Designing a minibinder for the molybdopterin synthase sulfur carrier subunit

The target is the molybdopterin synthase sulfur carrier subunit from Agaricomycetes.

Target sequence: MTTPISSTPSASPPPPTITVLYFAGASTATGLTTEAVALPSTPLPLAELGALLAARHPHTNFSAVLAQSGWAVDEEMVDDPRAVVLKGGEEVAVICPVSGG

Starting binder sequence: DPSEEEAEKLMLRLLSIRQGMQKIYDELKKLGVAKPFKNQFEILTEGLEEAEERIKKANSEEKEELEKLFRISKRFNERVKKEMEKIEKKNQ

The two are predicted to dock like this:
């Protein structure tokens, strides 16, 4: 009979990663200033990154502060996250307002 | 103390960027076109205010991250200044 289909690829290349920089409310909510994040697929729309980051920090209010976040990719402020895609190697800054009331 | 001198230099850069941002935003308000930039202006201002607190505690790793925020803010200011100059030419 044929051999079983491979159930565990042992030599897969590592997934593409980005560096996330957390500022202001994002840093307060996550307790981090930076994080290396593997992308589940490429290209990944920047607009989808927020949900991925929120899932990595489920015990925080980060998902709530992300709604008001600003984003920058490779030091450029992004007007529309839906127009930007990530392929790995980018630095993505998340800047959320600090809770002032 | 070299670390205090470095922190003072970072603070002067931060304050210069904040002053430039405020001047640009005030001019946008005079031109009646500030609304599209209000959210990004407020977000960057909050980031820079938090950075003031970090400068006193900065080590080499935090310095690099703070410098990225400074560059983000400067590039935003330069982009907005170009847009404002286009609007002022229309008003001449």
């Amino acid at each position: 009979m044929t051999t079983p289909i491979s159930s565990t690829p042992s030599a897969s290349p590592p997934p593409p990663t980005i560096t996330v920089l957390y500022f202001a409310g994002a840093s307060t909510a996550t307790g981090l200033t930076t994080e290396a994040v593997a992308l589940p697929s490429t290209p990944l729309p920047l607009a989808e990154l927020g949900a991925l980051l929120a899932a990595r920090h489920p015990h925080t209010n980060f998902s709530a502060v992300l709604a008001q976040s600003g984003w920058a990719v490779d030091e450029e402020m992004v007007d529309d996250p839906r127009a930007v895609v990530l392929k790995g190697g980018e630095e993505v800054a998340v800047i959320c307002p600090v809770s002032g009331g | 103390d070299p670390s205090e001198e470095e922190a003072e230099k970072l603070m002067l850069r931060l304050l210069s960027i904040r002053q430039g941002m405020q001047k640009i935003y005030d001019e946008l308000k005079k031109l009646g076109v500030a609304k599209p930039f209000k959210n990004q202006f407020e977000i960057l201002t909050e980031g820079l205010e938090e950075a003031e607190e970090r400068i006193k505690k900065a080590n080499s790793e935090e310095k690099e991250e703070l410098e990225k925020l400074f560059r983000i803010s400067k590039r935003f200011n330069e982009r907005v200044k170009k847009e404002m100059e286009k609007i002022e030419k229309k008003n001449q």

Every structure and binding outcome described here comes from computation, and none from experiment.

1. What does D26A, in the binder's first helix, do to the starting design? It is predicted to bind better. Neither the aspartate nor the alanine keeps a contact with the target, so the contacts do not explain the gain, though alanine's preference for helices may contribute. This variant becomes the template, the design on which further changes are made.

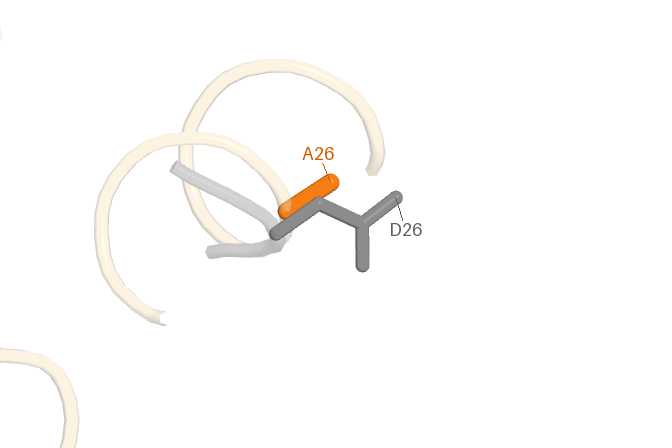
D26A has no target residue near enough to draw; close-ups show the old side chain in gray, the new one in orange and any target residues in blue. These views use one predicted model apiece and draw its polar contacts as dashes; the description keeps to bonds found in a majority of the models.

2. How does R75A fare in the third helix? The change is predicted to be tolerated, ranking about level with the template. The arginine rests against target E75 and forms salt bridges with target E75 and E76, whereas alanine only grazes E75. These charge pairs seem dispensable in this design. The template keeps R75.

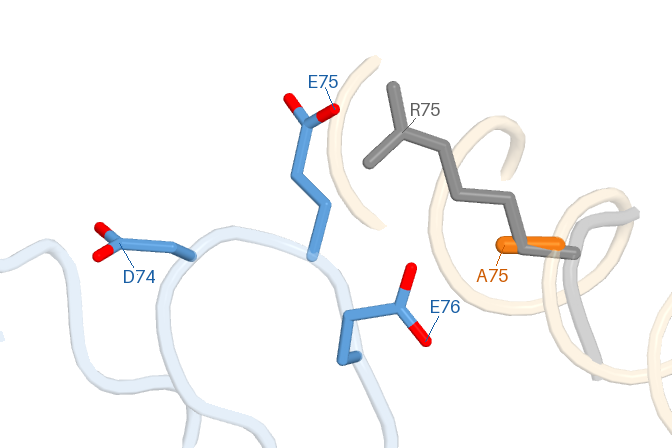
R75A beside target D74, E75 and E76.

3. What follows from E62L, earlier in that helix? A large predicted loss. The glutamate lies against target T33, and with leucine the binder cannot be placed on the target reliably. The site may prefer a polar side chain, although so modest a contact hardly explains the size of the loss.

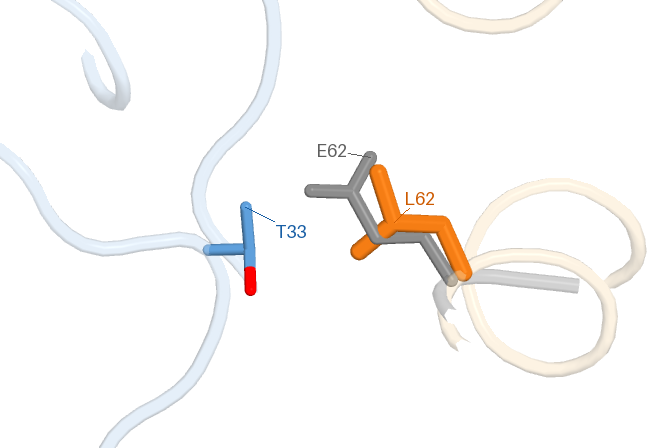
E62L next to target T33.

4. How does the third helix respond to I72Q? The variant ranks far worse. The isoleucine nestles against target A72, E75 and M77, while the glutamine version has no dependable binding position. A polar amide is probably a poor partner for the nonpolar alanine and methionine there.

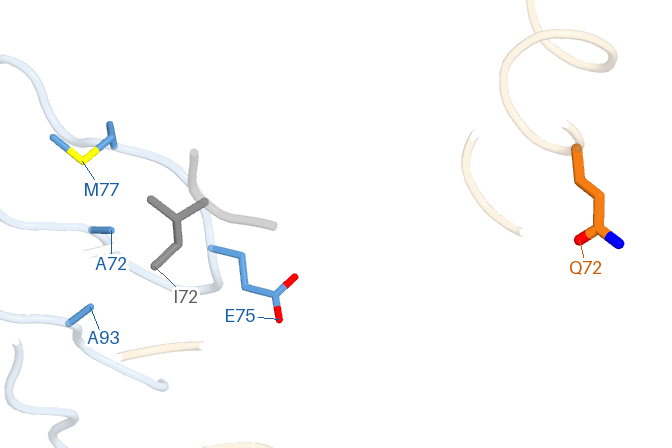
I72Q, laid onto the earlier design's pose, with target A72, E75, M77 and A93.

5. What happens when R54E reverses a charge in the second helix? The ranking is essentially unchanged. The arginine hydrogen-bonds to target S27 and the backbone of target Y22, and touches target T33. Glutamate makes no lasting contact, which suggests that those interactions add little. The template still carries only D26A.

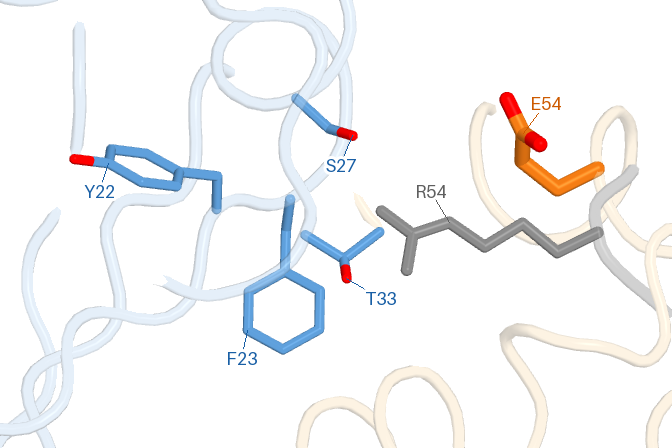
R54E with target Y22, F23, S27 and T33.

6. And what of E49K, another charge reversal in the second helix? It brings a large predicted gain. Neither side chain holds a contact with the target, but the binder shifts position. In its first helix, L15 now meets target V98, and R18 meets target M77 and I95. In its second, Q40 loses contact with target M77 and its hydrogen bond to the backbone of target V78, while I43 leaves target I95. Added positive charge might suit this acidic target surface, but no direct contact explains the shift. E49K joins the template.

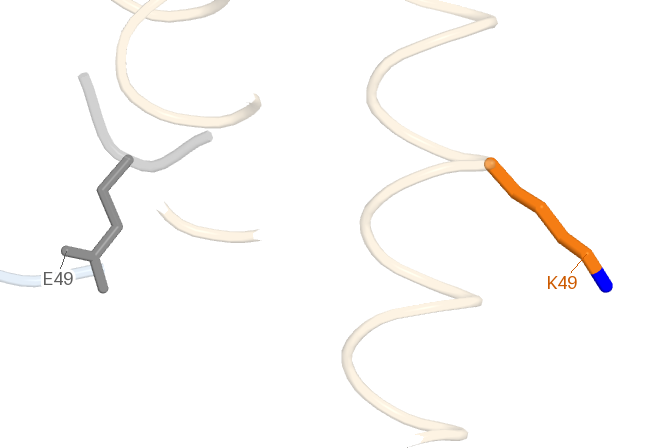
E49K, with the old binder laid onto the new pose and no target residue close enough to show.

7. Does it matter if L69M exchanges one nonpolar side chain for another in the third helix? Yes, the variant is predicted to bind far worse. Leucine sits against the ring of target F23, and with methionine no trustworthy complex emerges. The longer, more flexible chain may fit that ring less well than branched leucine does.

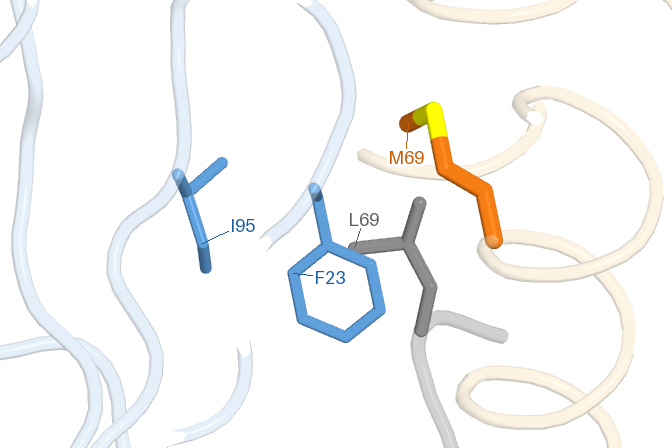
L69M near target F23 and I95.

8. Where does Y25H, in the first helix, rank? Far worse than the template. The tyrosine only brushes target D79, yet histidine leaves the binder's placement uncertain. The contacts do not account for this; the larger ring may help support the binder's own fold.

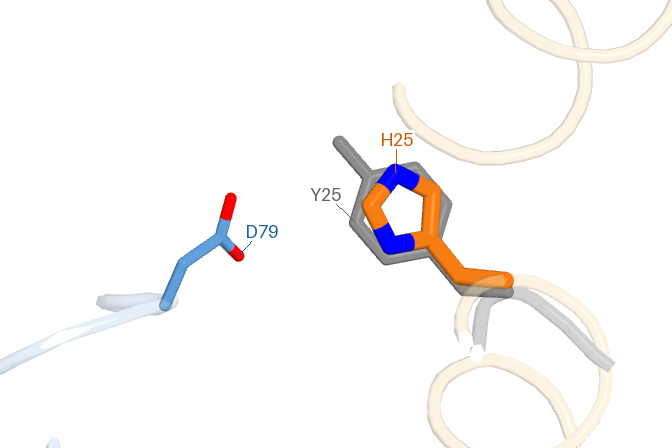
Y25H, overlaid on the earlier design's pose, with target D79.

9. What is the effect of R79V in the third helix? It is predicted to be very damaging. The arginine forms salt bridges with target E76 and D79, and it lies against target M77 while hydrogen-bonding to its backbone. Valine is short and cannot supply those polar interactions, which plausibly explains why the variant finds no convincing position.

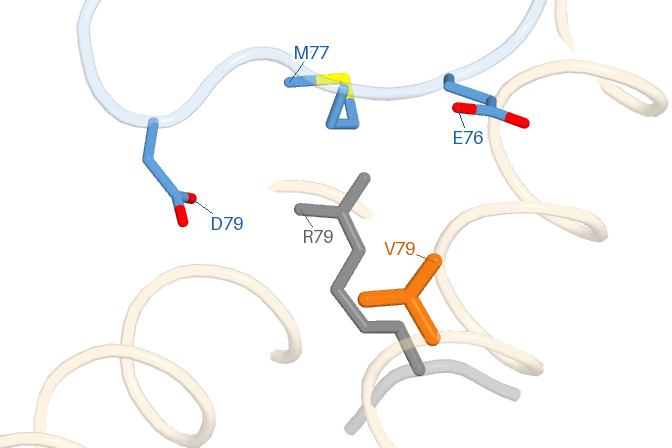
R79V with target E76, M77 and D79.

10. How does leucine compare at the same site, in R79L? It too is strongly disfavored by the calculation, again without a reliable complex. Leucine reaches further than valine but offers nothing to the target's acids or backbone. Together, these rounds suggest that nonpolar bulk cannot replace the arginine's charge and hydrogen bonding.

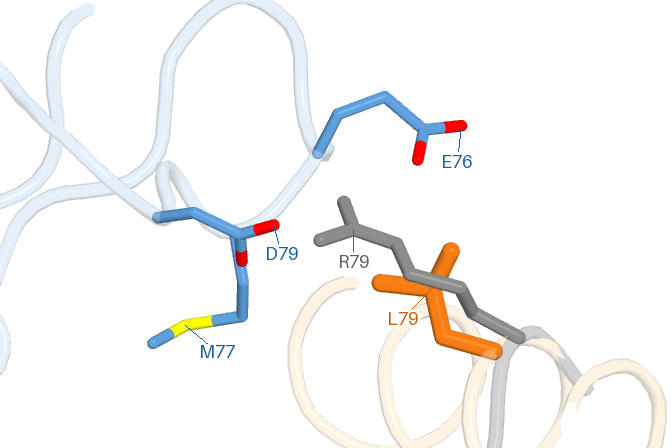
R79L, set on the earlier design's pose, beside target E76, M77 and D79.

11. What does R75I do, one helical turn away? It ranks far worse, and its binding position is unresolved. In this template the arginine touches target E75 and E76 and pairs its charge with E75. Since alanine is tolerated in round 2, lost charge may not be the whole story. Isoleucine's branching near the backbone may fit poorly, or the arginine may matter more after the shift in round 6.

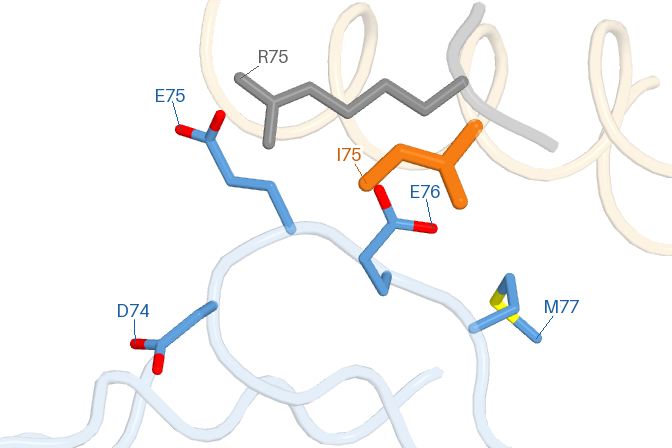
R75I, placed on the earlier design's pose, with target D74, E75, E76 and M77.

12. How is R71K received in the third helix? The result is a large predicted loss. The arginine leans on target E75 and forms a salt bridge with it, while the lysine variant cannot be positioned with confidence. Both are positive, so arginine's reach or its broad, flat tip may be what counts.

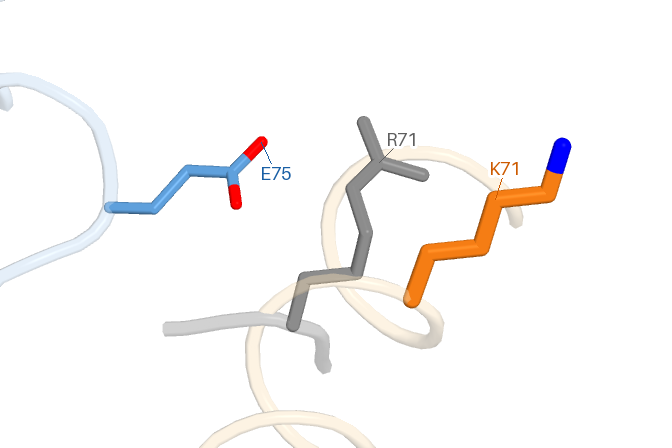
R71K alongside target E75.

13. What comes of Q19E in the first helix? It is predicted to bind much worse, with no clear placement. The glutamine lies on target P97 and hydrogen-bonds to the backbone of target V98. Glutamate has a similar shape, but it cannot donate a hydrogen bond and brings negative charge toward an acidic target. Either could be responsible.

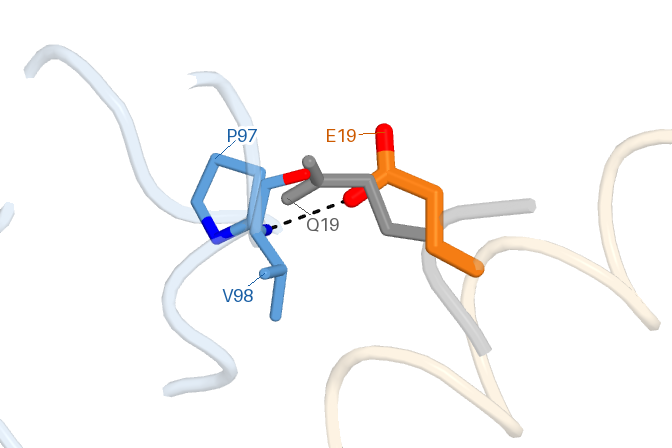
Q19E with target P97 and V98.

14. How does the neighboring change R18K turn out? The calculation strongly disfavors it. The arginine stretches across target M77 and I95 and hydrogen-bonds to the backbone of target C96, whereas lysine yields no dependable complex. The shorter side chain may be unable to cover that nonpolar patch and reach the backbone at once.

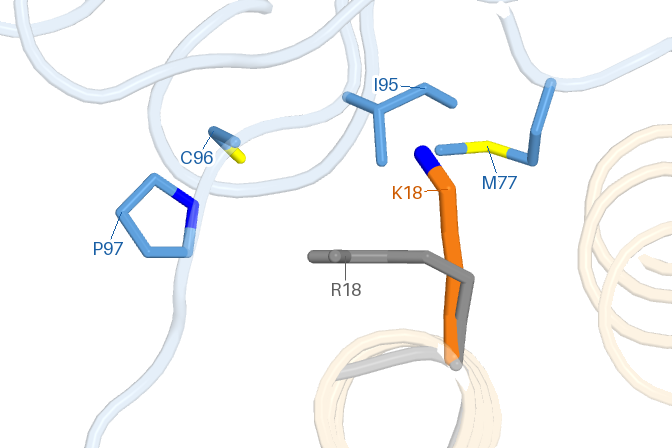
R18K, laid over the earlier design's pose, with target M77, I95, C96 and P97.

15. What does I72Q do now that the template carries E49K? It ranks far worse, as in round 4, and again lacks a reliable position. The isoleucine now touches target I95 as well as A72, E75 and M77. The same result in both templates supports the inference that this site needs a nonpolar side chain.

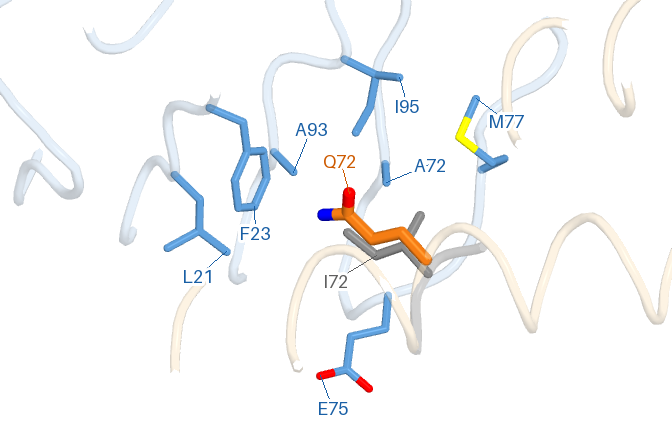
I72Q, on the earlier design's pose, among target L21, F23, A72, E75, M77, A93 and I95.

16. What happens when E65Q turns an acid into an amide in the third helix? The change is predicted to be advantageous. The glutamate touches target F23 and T33 and hydrogen-bonds to T33. Glutamine stays against F23 and hydrogen-bonds to the backbones of target Y22 and T33, probably helped by its ability to donate as well as accept. Elsewhere, binder K68 gains contact with target L21, and binder R75 gains a salt bridge with target E76. E65Q enters the template.

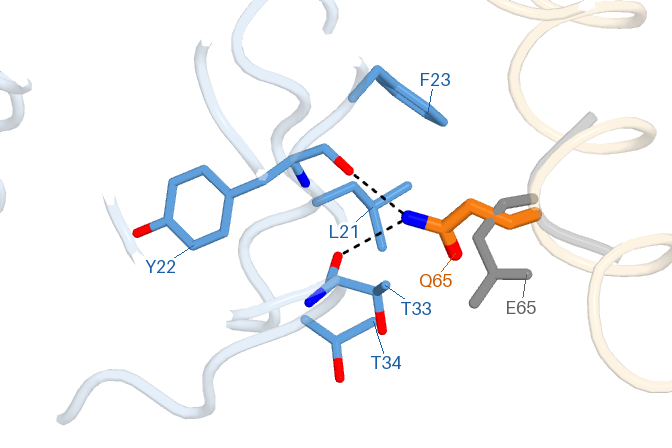
E65Q with target L21, Y22, F23, T33 and T34.

17. How does R71F fare, placing an aromatic ring in the third helix? It ranks worse. Phenylalanine still lies against target E75 but cannot form the arginine's salt bridge, and binder K68 no longer rests against target E91. Because lysine is also disfavored here, the site seems to want arginine's shape and charge together. The template keeps R71.

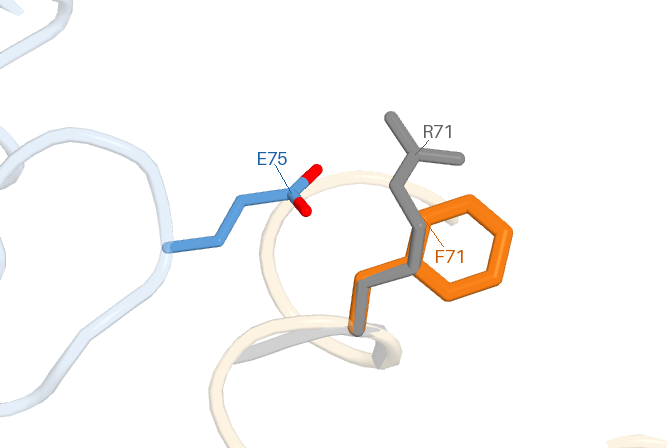
R71F beside target E75.

The best design overall is the template from round 16, carrying D26A, E49K and E65Q. It is predicted to bind far better than the starting design, and its interface is modelled with confidence.

Final binder sequence: DPSEEEAEKLMLRLLSIRQGMQKIYAELKKLGVAKPFKNQFEILTEGLKEAEERIKKANSEEKEQLEKLFRISKRFNERVKKEMEKIEKKNQ

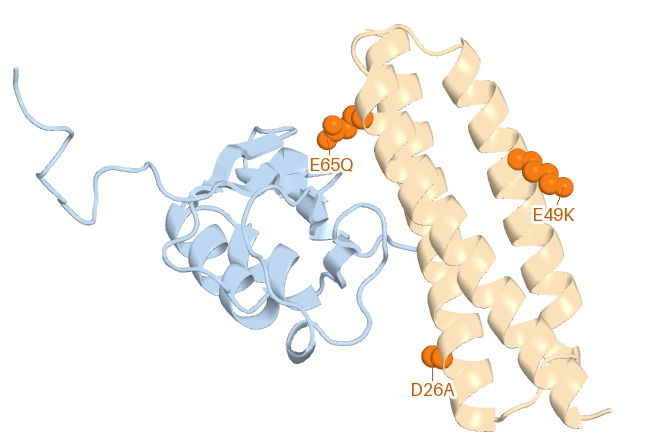
The whole final complex, with the target in pale blue, the binder in pale orange and the side chains that differ from the start as orange spheres.

For this target, the predictions favor a binder whose first and third helices cover a nonpolar patch. Binder I72 sits against target A72, M77 and I95, and binder L69 against target F23; these sites appear to want branched, nonpolar side chains. Binder M11, L15 and F76 meet target F23, V98 and M77 respectively, though no round varies them.

Around that patch, the predictions favor positive charges facing the target's acids, especially arginine at binder 71 for target E75 and at binder 79 for target E76 and D79. Binder K68 pairs with target E91, and binder R75 with target E75 and E76, although alanine is tolerated at 75 in an early template. Arginine is also preferred at binder 18, across target M77 and I95. Where binder positions 19 and 65 meet the target's backbone, glutamine is favored over glutamate. Away from direct contact, binder A26 and K49 rank above the acids they replace.

The calculation argues against a polar amide at binder 72, methionine at 69, nonpolar replacements at 71 and 79, isoleucine at 75, and lysine as a stand-in for arginine at 18 or 71. It also disfavors E62L and Y25H, so a residue with little target contact is not necessarily free to change.